Minibinder mutations against a pentapeptide repeat protein

The binder covers a surface made mostly of loops, where tyrosine, tryptophan and aliphatic side chains lie among asparagines and a glutamine, with a short helical stretch at either end. This surface belongs to a pentapeptide repeat-containing protein from Nitrososphaerota. All structures and binding effects described here are computed, not observed.

Target sequence: MTEKSAWLNLLMESKINQFNEWRMANISVKIDLSGMDFSGKNLSNAYLNAIKCIGANLSNCNLSKTNFAQSEITDSNFENADLTDAILIYGNLKNSKFMNSNLTRTNFMWSDLRNCDLRGSKFDRTVFVEAKLQNAKLDPLDKESGYLKFAKLE

Starting minibinder, 77 residues: GLREAFRKKVREILSNPEVQKAIRKNGNVSFYVSLYMSEALNAVLAEVDDEDSVRELAGIKEELKDEFAELVREIIR

Predicted starting complex, target first:
Amino acid sequence: MTEKSAWLNLLMESKINQFNEWRMANISVKIDLSGMDFSGKNLSNAYLNAIKCIGANLSNCNLSKTNFAQSEITDSNFENADLTDAILIYGNLKNSKFMNSNLTRTNFMWSDLRNCDLRGSKFDRTVFVEAKLQNAKLDPLDKESGYLKFAKLE
Amino acid sequence: GLREAFRKKVREILSNPEVQKAIRKNGNVSFYVSLYMSEALNAVLAEVDDEDSVRELAGIKEELKDEFAELVREIIR
């Protein structure tokens, strides 16, 4: 069993406290979740900062309070995901799908959300300061709401 | 202002003996920027209603990173 298989199994089995403990003891190990299918998993509270996670399926996941700061998460699927209180500061999220996700108190400060699909999402105290939103798909009413304060809409 | 609140939150996080022990053991400043600096920023921005203050803080991104990184390096030394 490789080291990758061991920590990956902790994530796949939703043993998040054990994964976080392992990660804090192994911070030099590069985490790459690209192309992986986590659909429906509970990854709440995971330390997934500074990772590679390109083209991953995170649909229907519980990602509440997950730290994704400074992560490469382009072309990924967050449809129907719970991102309540998640940290995506500095995230590269280009071309990702967030349709019908819960973005309550989700922090996208300095993130790149260009070409994302955000339609149907819940925006409540969602932080978009200095986020790039060019060509992002938004419901018309959300474009007019104060929930997108501080965003760069172009 | 929010910059002072950020510094206060950073000192709070970095004063934890277990956090300091982990930092001294591992020494990777970049990792702690991504984990703890983001936590501090997120905490400070919670329930903020003042656009000018938020934009001011966001406008000094590199200064905030440098300040945080220096505090981490002091722990490593």

The binder meets the target mainly through helices 3 and 4 and a preceding loop. Mutations are always in the binder, and each mutant is built on and compared with the running best, initially the starting design.

The first mutant is S34→D. The helix 3 serine hydrogen-bonds to target N49 and lies against target Q70. Once this mutation is made, the predicted interaction is severely undermined. Aspartate bonds to Q70 but leaves N49, and binder A58 loses its backbone hydrogen bond to target W110. A small hydroxyl probably suits this spot better than a carboxylate, which is costly to remove from water.

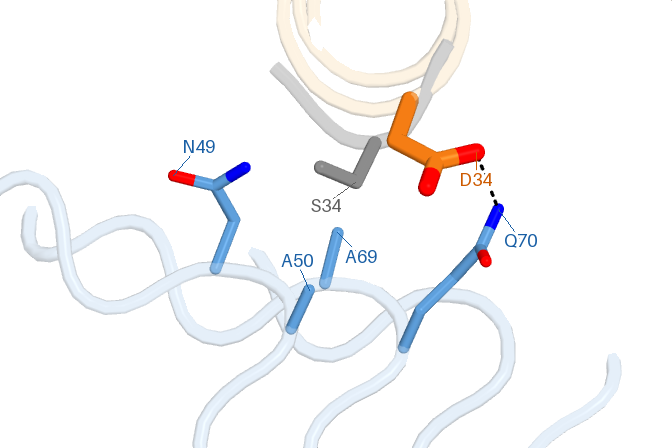
S34→D beside target N49, A50, A69 and Q70, with the old side chain gray, the new one orange and target residues blue. The close-ups each come from a single predicted structure, whose polar contacts are dashed; the text goes by what most predictions agree on, which may be fewer bonds.

E51→D shortens a helix 4 side chain that rests on target F150. Introducing it is predicted to lower binding. Aspartate keeps that contact and adds a salt bridge to target K149, so the contacts do not explain the loss. Its weaker preference for helices may contribute.

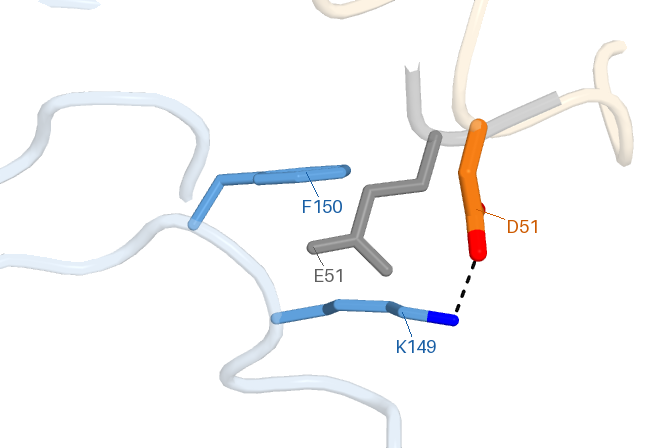
E51→D beside target K149 and F150.

K61→F replaces a helix 4 lysine lying against target Y90 and W110. Predicted affinity following the mutation turns out higher, and the mutant becomes the running best. The ring sits against target I89 and W110, a hydrophobic patch that plausibly prefers it to a charged chain. Elsewhere, binder S38 reaches I89 and binder E39 gains a hydrogen bond to target N67, though some packing by binder S34 and L41 is lost.

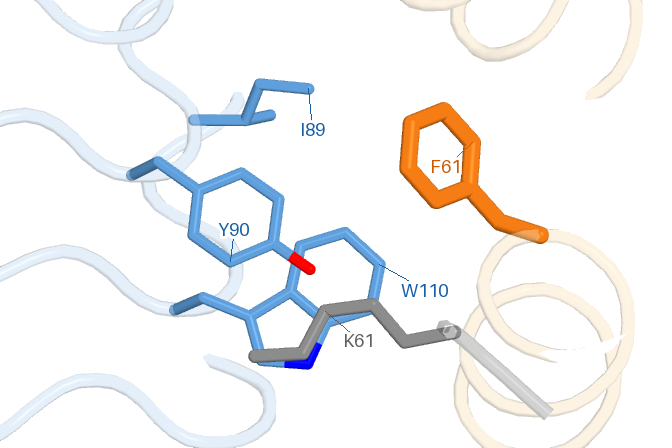
K61→F beside target I89, Y90 and W110, with the old binder laid onto the new pose.

L41→F enlarges a helix 3 leucine that now only grazes target I89, N107, M109 and W110. The mutation is expected to lower affinity. Phenylalanine settles against M109, while binder E51 loses contact with target K149. The rigid ring may fit this space less easily than leucine.

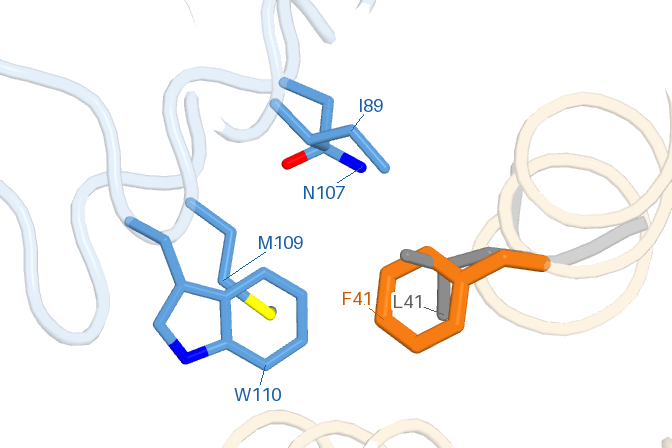
L41→F beside target I89, N107, M109 and W110.

L35→Y, N42→L, F61→Y and E62→N come together. On helix 3, L35 touches target M24, Y47 and N49, and N42 touches target I87 and bonds to N107. On helix 4, F61 touches target I89 and W110, and E62 bonds to target Y90 and touches W110. The computed outcome is a strongly destabilized complex. Most contacts survive and Y35 adds a hydrogen bond to Y47, but leucine at 42 cannot keep the bond to N107. That may matter, though no single mutation can be blamed.

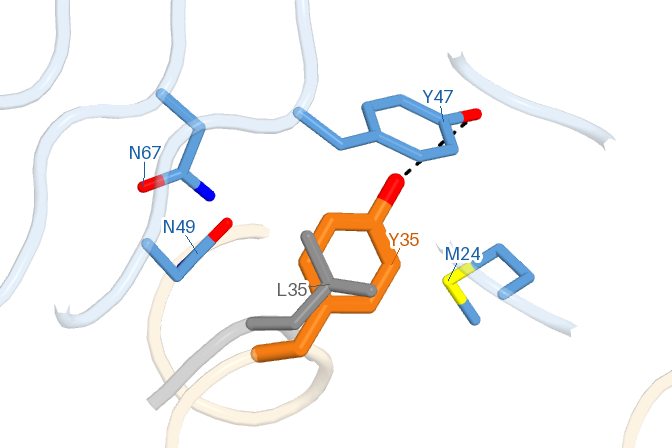
L35→Y beside target M24, Y47, N49 and N67.

A22→I alters a helix 2 alanine that just brushes target M24. With this mutation, binding holds about steady, per model. Isoleucine makes fuller contact with M24, apparently too little gain to matter at the interface edge. The running best keeps alanine.

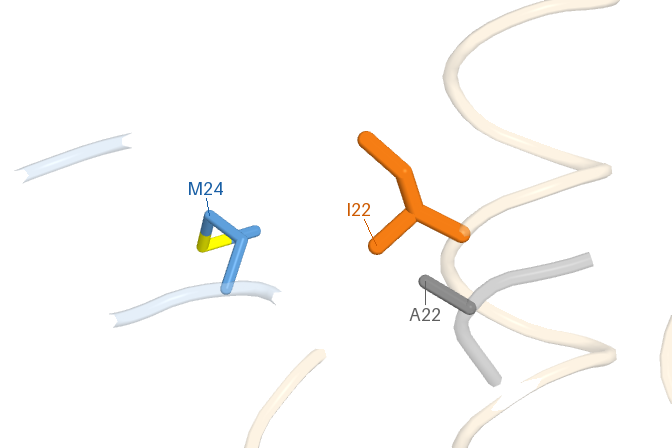
A22→I beside target M24.

V33→F replaces a helix 3 valine with no lasting target contact. Once it is made, the modelled interaction is strengthened, and it is carried forward. The ring reaches target Q70, binder S34 regains its packing against target N49 and Q70, and binder F61 picks up target Y90. A flat ring can lie along a glutamine amide, and it may also help seat the helix.

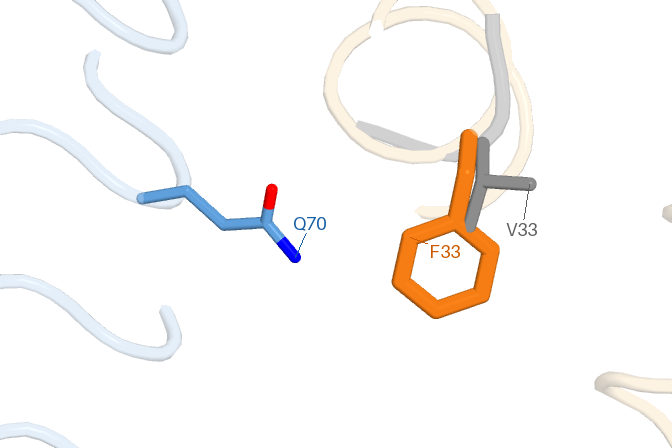
V33→F beside target Q70.

The next mutant combines K25→R, F31→M, F33→M and L35→I. K25, in helix 2, skims target A25, and F31, in helix 3, lies on target R23, M24 and I27. F33 touches target Q70, while L35 touches target M24, Y47 and N49 and bonds through its backbone to N67. Introducing all four is predicted to leave binding essentially intact, and none is kept. R25 stays marginal, M31 shifts to target I27, N49 and A50, M33 leaves Q70, and I35 adds I27. New hydrogen bonds from binder N28, Y32 and S34 to target S28, M24 and Q70, respectively, may offset the losses.

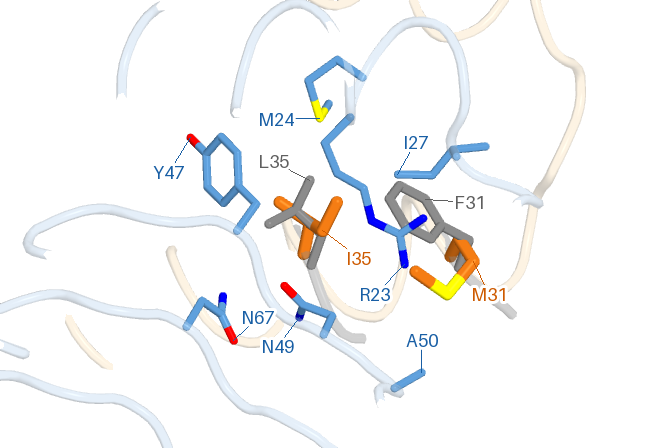
L35→I and F31→M beside target R23, M24, I27, Y47, N49, A50 and N67.

A22→I returns alongside Y32→H, L35→K and V54→I. A22 brushes target M24, Y32 on helix 3 touches target M24 and I27, L35 has the contacts just described, and V54 on helix 4 touches target V127. Computed affinity following these mutations turns out higher, and all four enter the running best. I22 meets M24, H32 largely withdraws, K35 stays on target M24 and Y47, and I54 spans target V127 and V129. The backbone bond to target N67 now comes from binder S34. Better coverage of the two valines is a plausible benefit, but the credit cannot be divided, and A22→I alone was neutral on an earlier design.

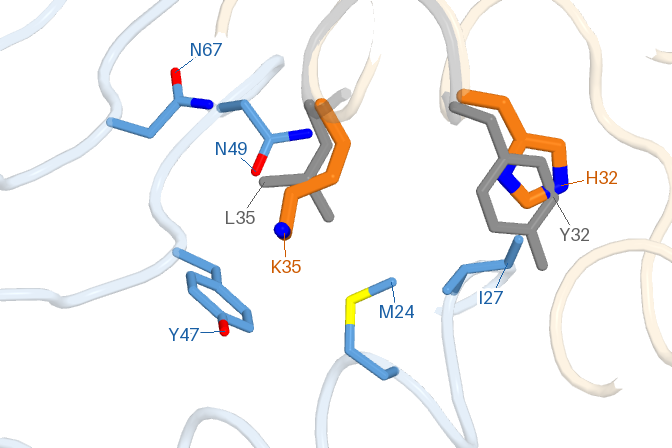
L35→K and Y32→H beside target M24, I27, Y47, N49 and N67.

F33→L removes the ring lying on target Q70. This mutation in the binder is expected to lower affinity sharply. Leucine finds no stable contact, and binder S34 and E39 both lose their bonds to target N67. The ring may support this whole polar cluster. Methionine also left Q70 without a net penalty, however, so either its companion mutations compensated or that contact is only part of the explanation.

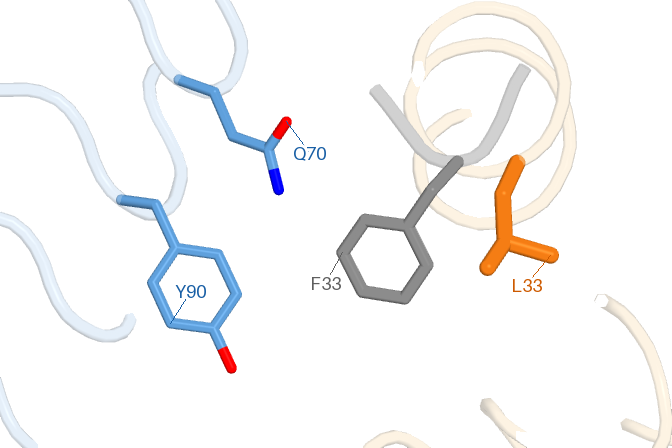
F33→L beside target Q70 and Y90.

S34→Y replaces the serine that touches target N49 and Q70 and hydrogen-bonds to N49 and, by its backbone, N67. The predicted outcome is a less stable complex. Tyrosine reaches target Q70 and Y90 but makes neither bond, while binder F33, E39 and F61 lose their contacts with target Q70, N67 and I89, respectively. As with aspartate, a larger side chain seems unable to take over serine's place against N49.

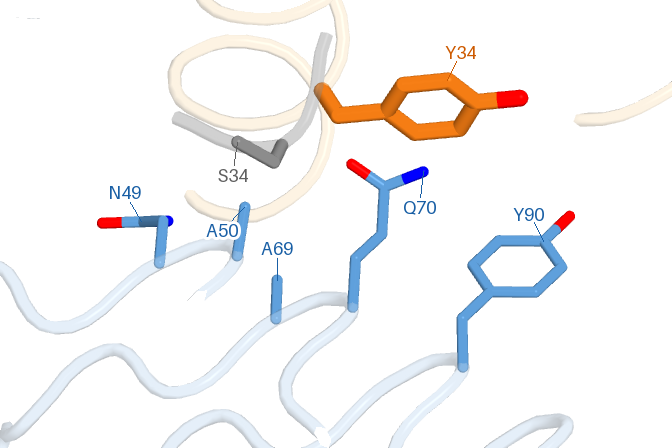
S34→Y beside target N49, A50, A69, Q70 and Y90.

Another mutant carries S30→Y, S34→D, L45→Q and F61→Y. On helix 3, S30 grazes target Q70, S34 bonds to target N49 and N67, and L45 touches target V127. F61 covers target I89, Y90 and W110. With these four, binding drops steeply, per model. Y30 makes no lasting contact, D34 again trades N49 for Q70, Q45 adds a bond to target N107, and Y61 keeps only W110. S34→D is a likely contributor given its earlier result alone, but the others are not tested separately.

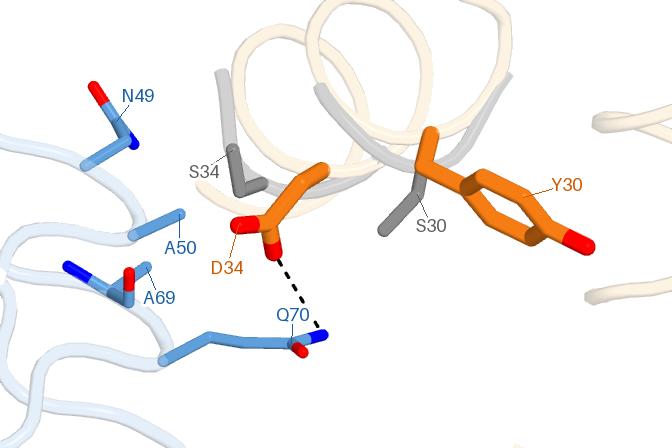
S34→D and S30→Y beside target N49, A50, A69 and Q70.

E39→L, N42→H, L45→Y and E51→Q are made together. E39, on helix 3, bonds to target N67, and N42 touches target I87 and bonds to N107. L45 touches target V127, and E51 lies on target G146, Y147 and F150. Once they are made, the computed interaction is greatly weakened. L39 loses the target, H42 only skims target R105 and N107, Y45 stays on V127, and Q51 retains just F150. Losing two hydrogen bonds to asparagines is a plausible cause, though this mutant cannot separate the effects.

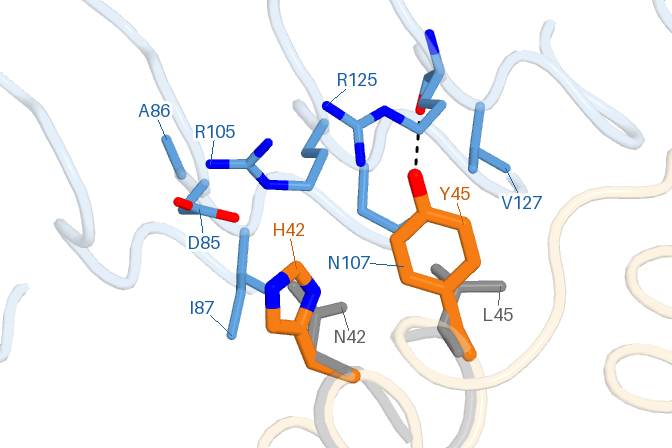
N42→H and L45→Y beside target I87, R105, N107, V127 and their neighbors.

E39→L alone replaces the glutamate bonded to target N67. Introducing it is predicted to lower binding substantially. Leucine cannot accept a hydrogen bond and finds no other partner. With no other contact changing, the lost bond is the likely cause, and this mutation could account for much of the preceding mutant's loss.

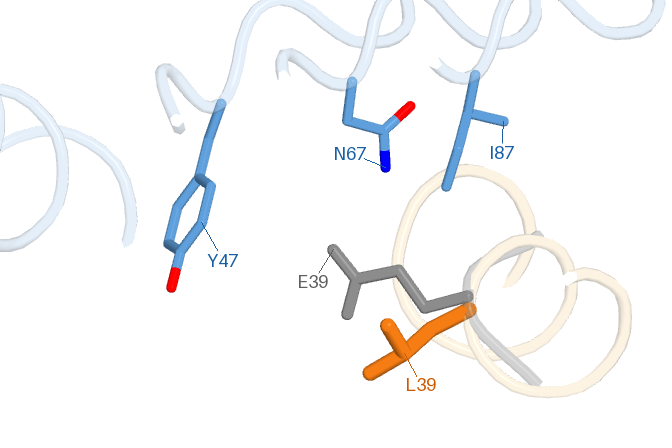
E39→L beside target Y47, N67 and I87.

N28→D changes a loop asparagine that is now only loosely in touch with target I27. Predicted affinity following the mutation turns out about the same, and it is not kept. Aspartate has no persistent target contact, so its charge probably stays in water.

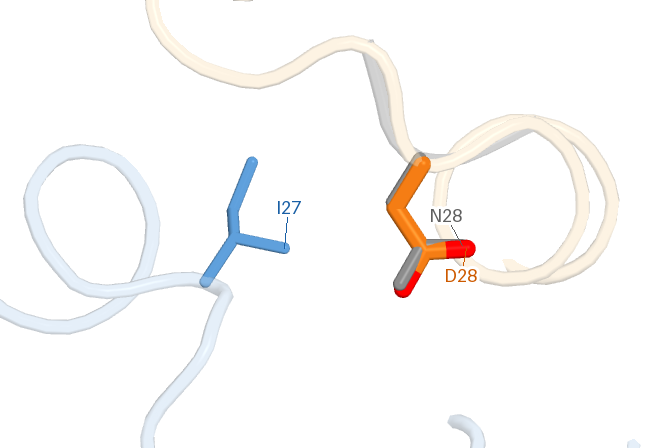
N28→D beside target I27.

E39→Q swaps the carboxylate bonded to target N67 for an amide of similar size. The mutation is expected to lower affinity. Glutamine could in principle keep the bond, but in the model it merely brushes target I87. Together with the leucine result, this suggests that N67 prefers a strong, charged acceptor.

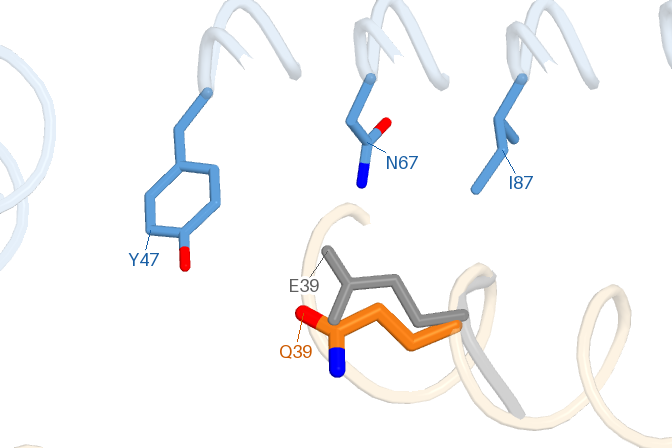
E39→Q beside target Y47, N67 and I87.

The overall best design carries A22→I, Y32→H, V33→F, L35→K, V54→I and K61→F. It is predicted to bind far better than the start, and its interface is modelled with confidence.

Final sequence: GLREAFRKKVREILSNPEVQKIIRKNGNVSFHFSKYMSEALNAVLAEVDDEDSIRELAGIFEELKDEFAELVREIIR

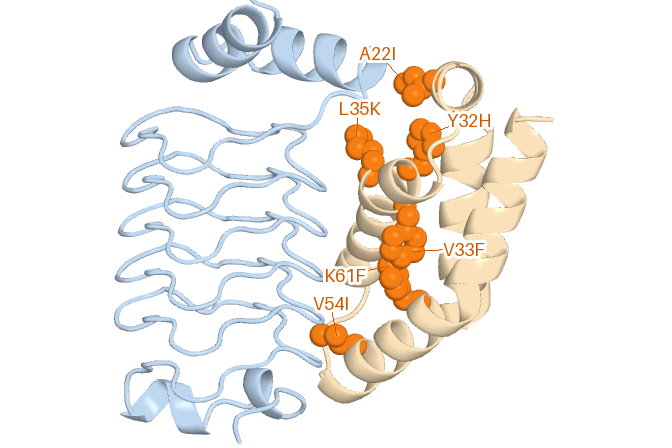
The whole final complex, with the target pale blue, the binder pale orange and side chains that differ from the start as orange spheres.

The predictions favor a binder with a precise polar center on helix 3: a small serine at 34 bonded to target N49, and glutamate at 39 bonded to target N67. They also favor phenylalanine at 33 against target Q70, and at 61 over target I89, Y90 and W110. Leucine is preferred to phenylalanine at 41, and glutamate to aspartate at 51 near target F150. Isoleucine at 54 on target V127 and V129, and asparagine at 42 bonded to target N107, look suitable but were only varied in combination. Binder positions 22 and 28 appear tolerant.

The predictions argue against acidic or bulky residues at 34, leucine at 33 and uncharged replacements at 39. A new salt bridge or extra packing does not guarantee a predicted gain, especially when it costs the existing hydrogen bonds to the target's asparagines.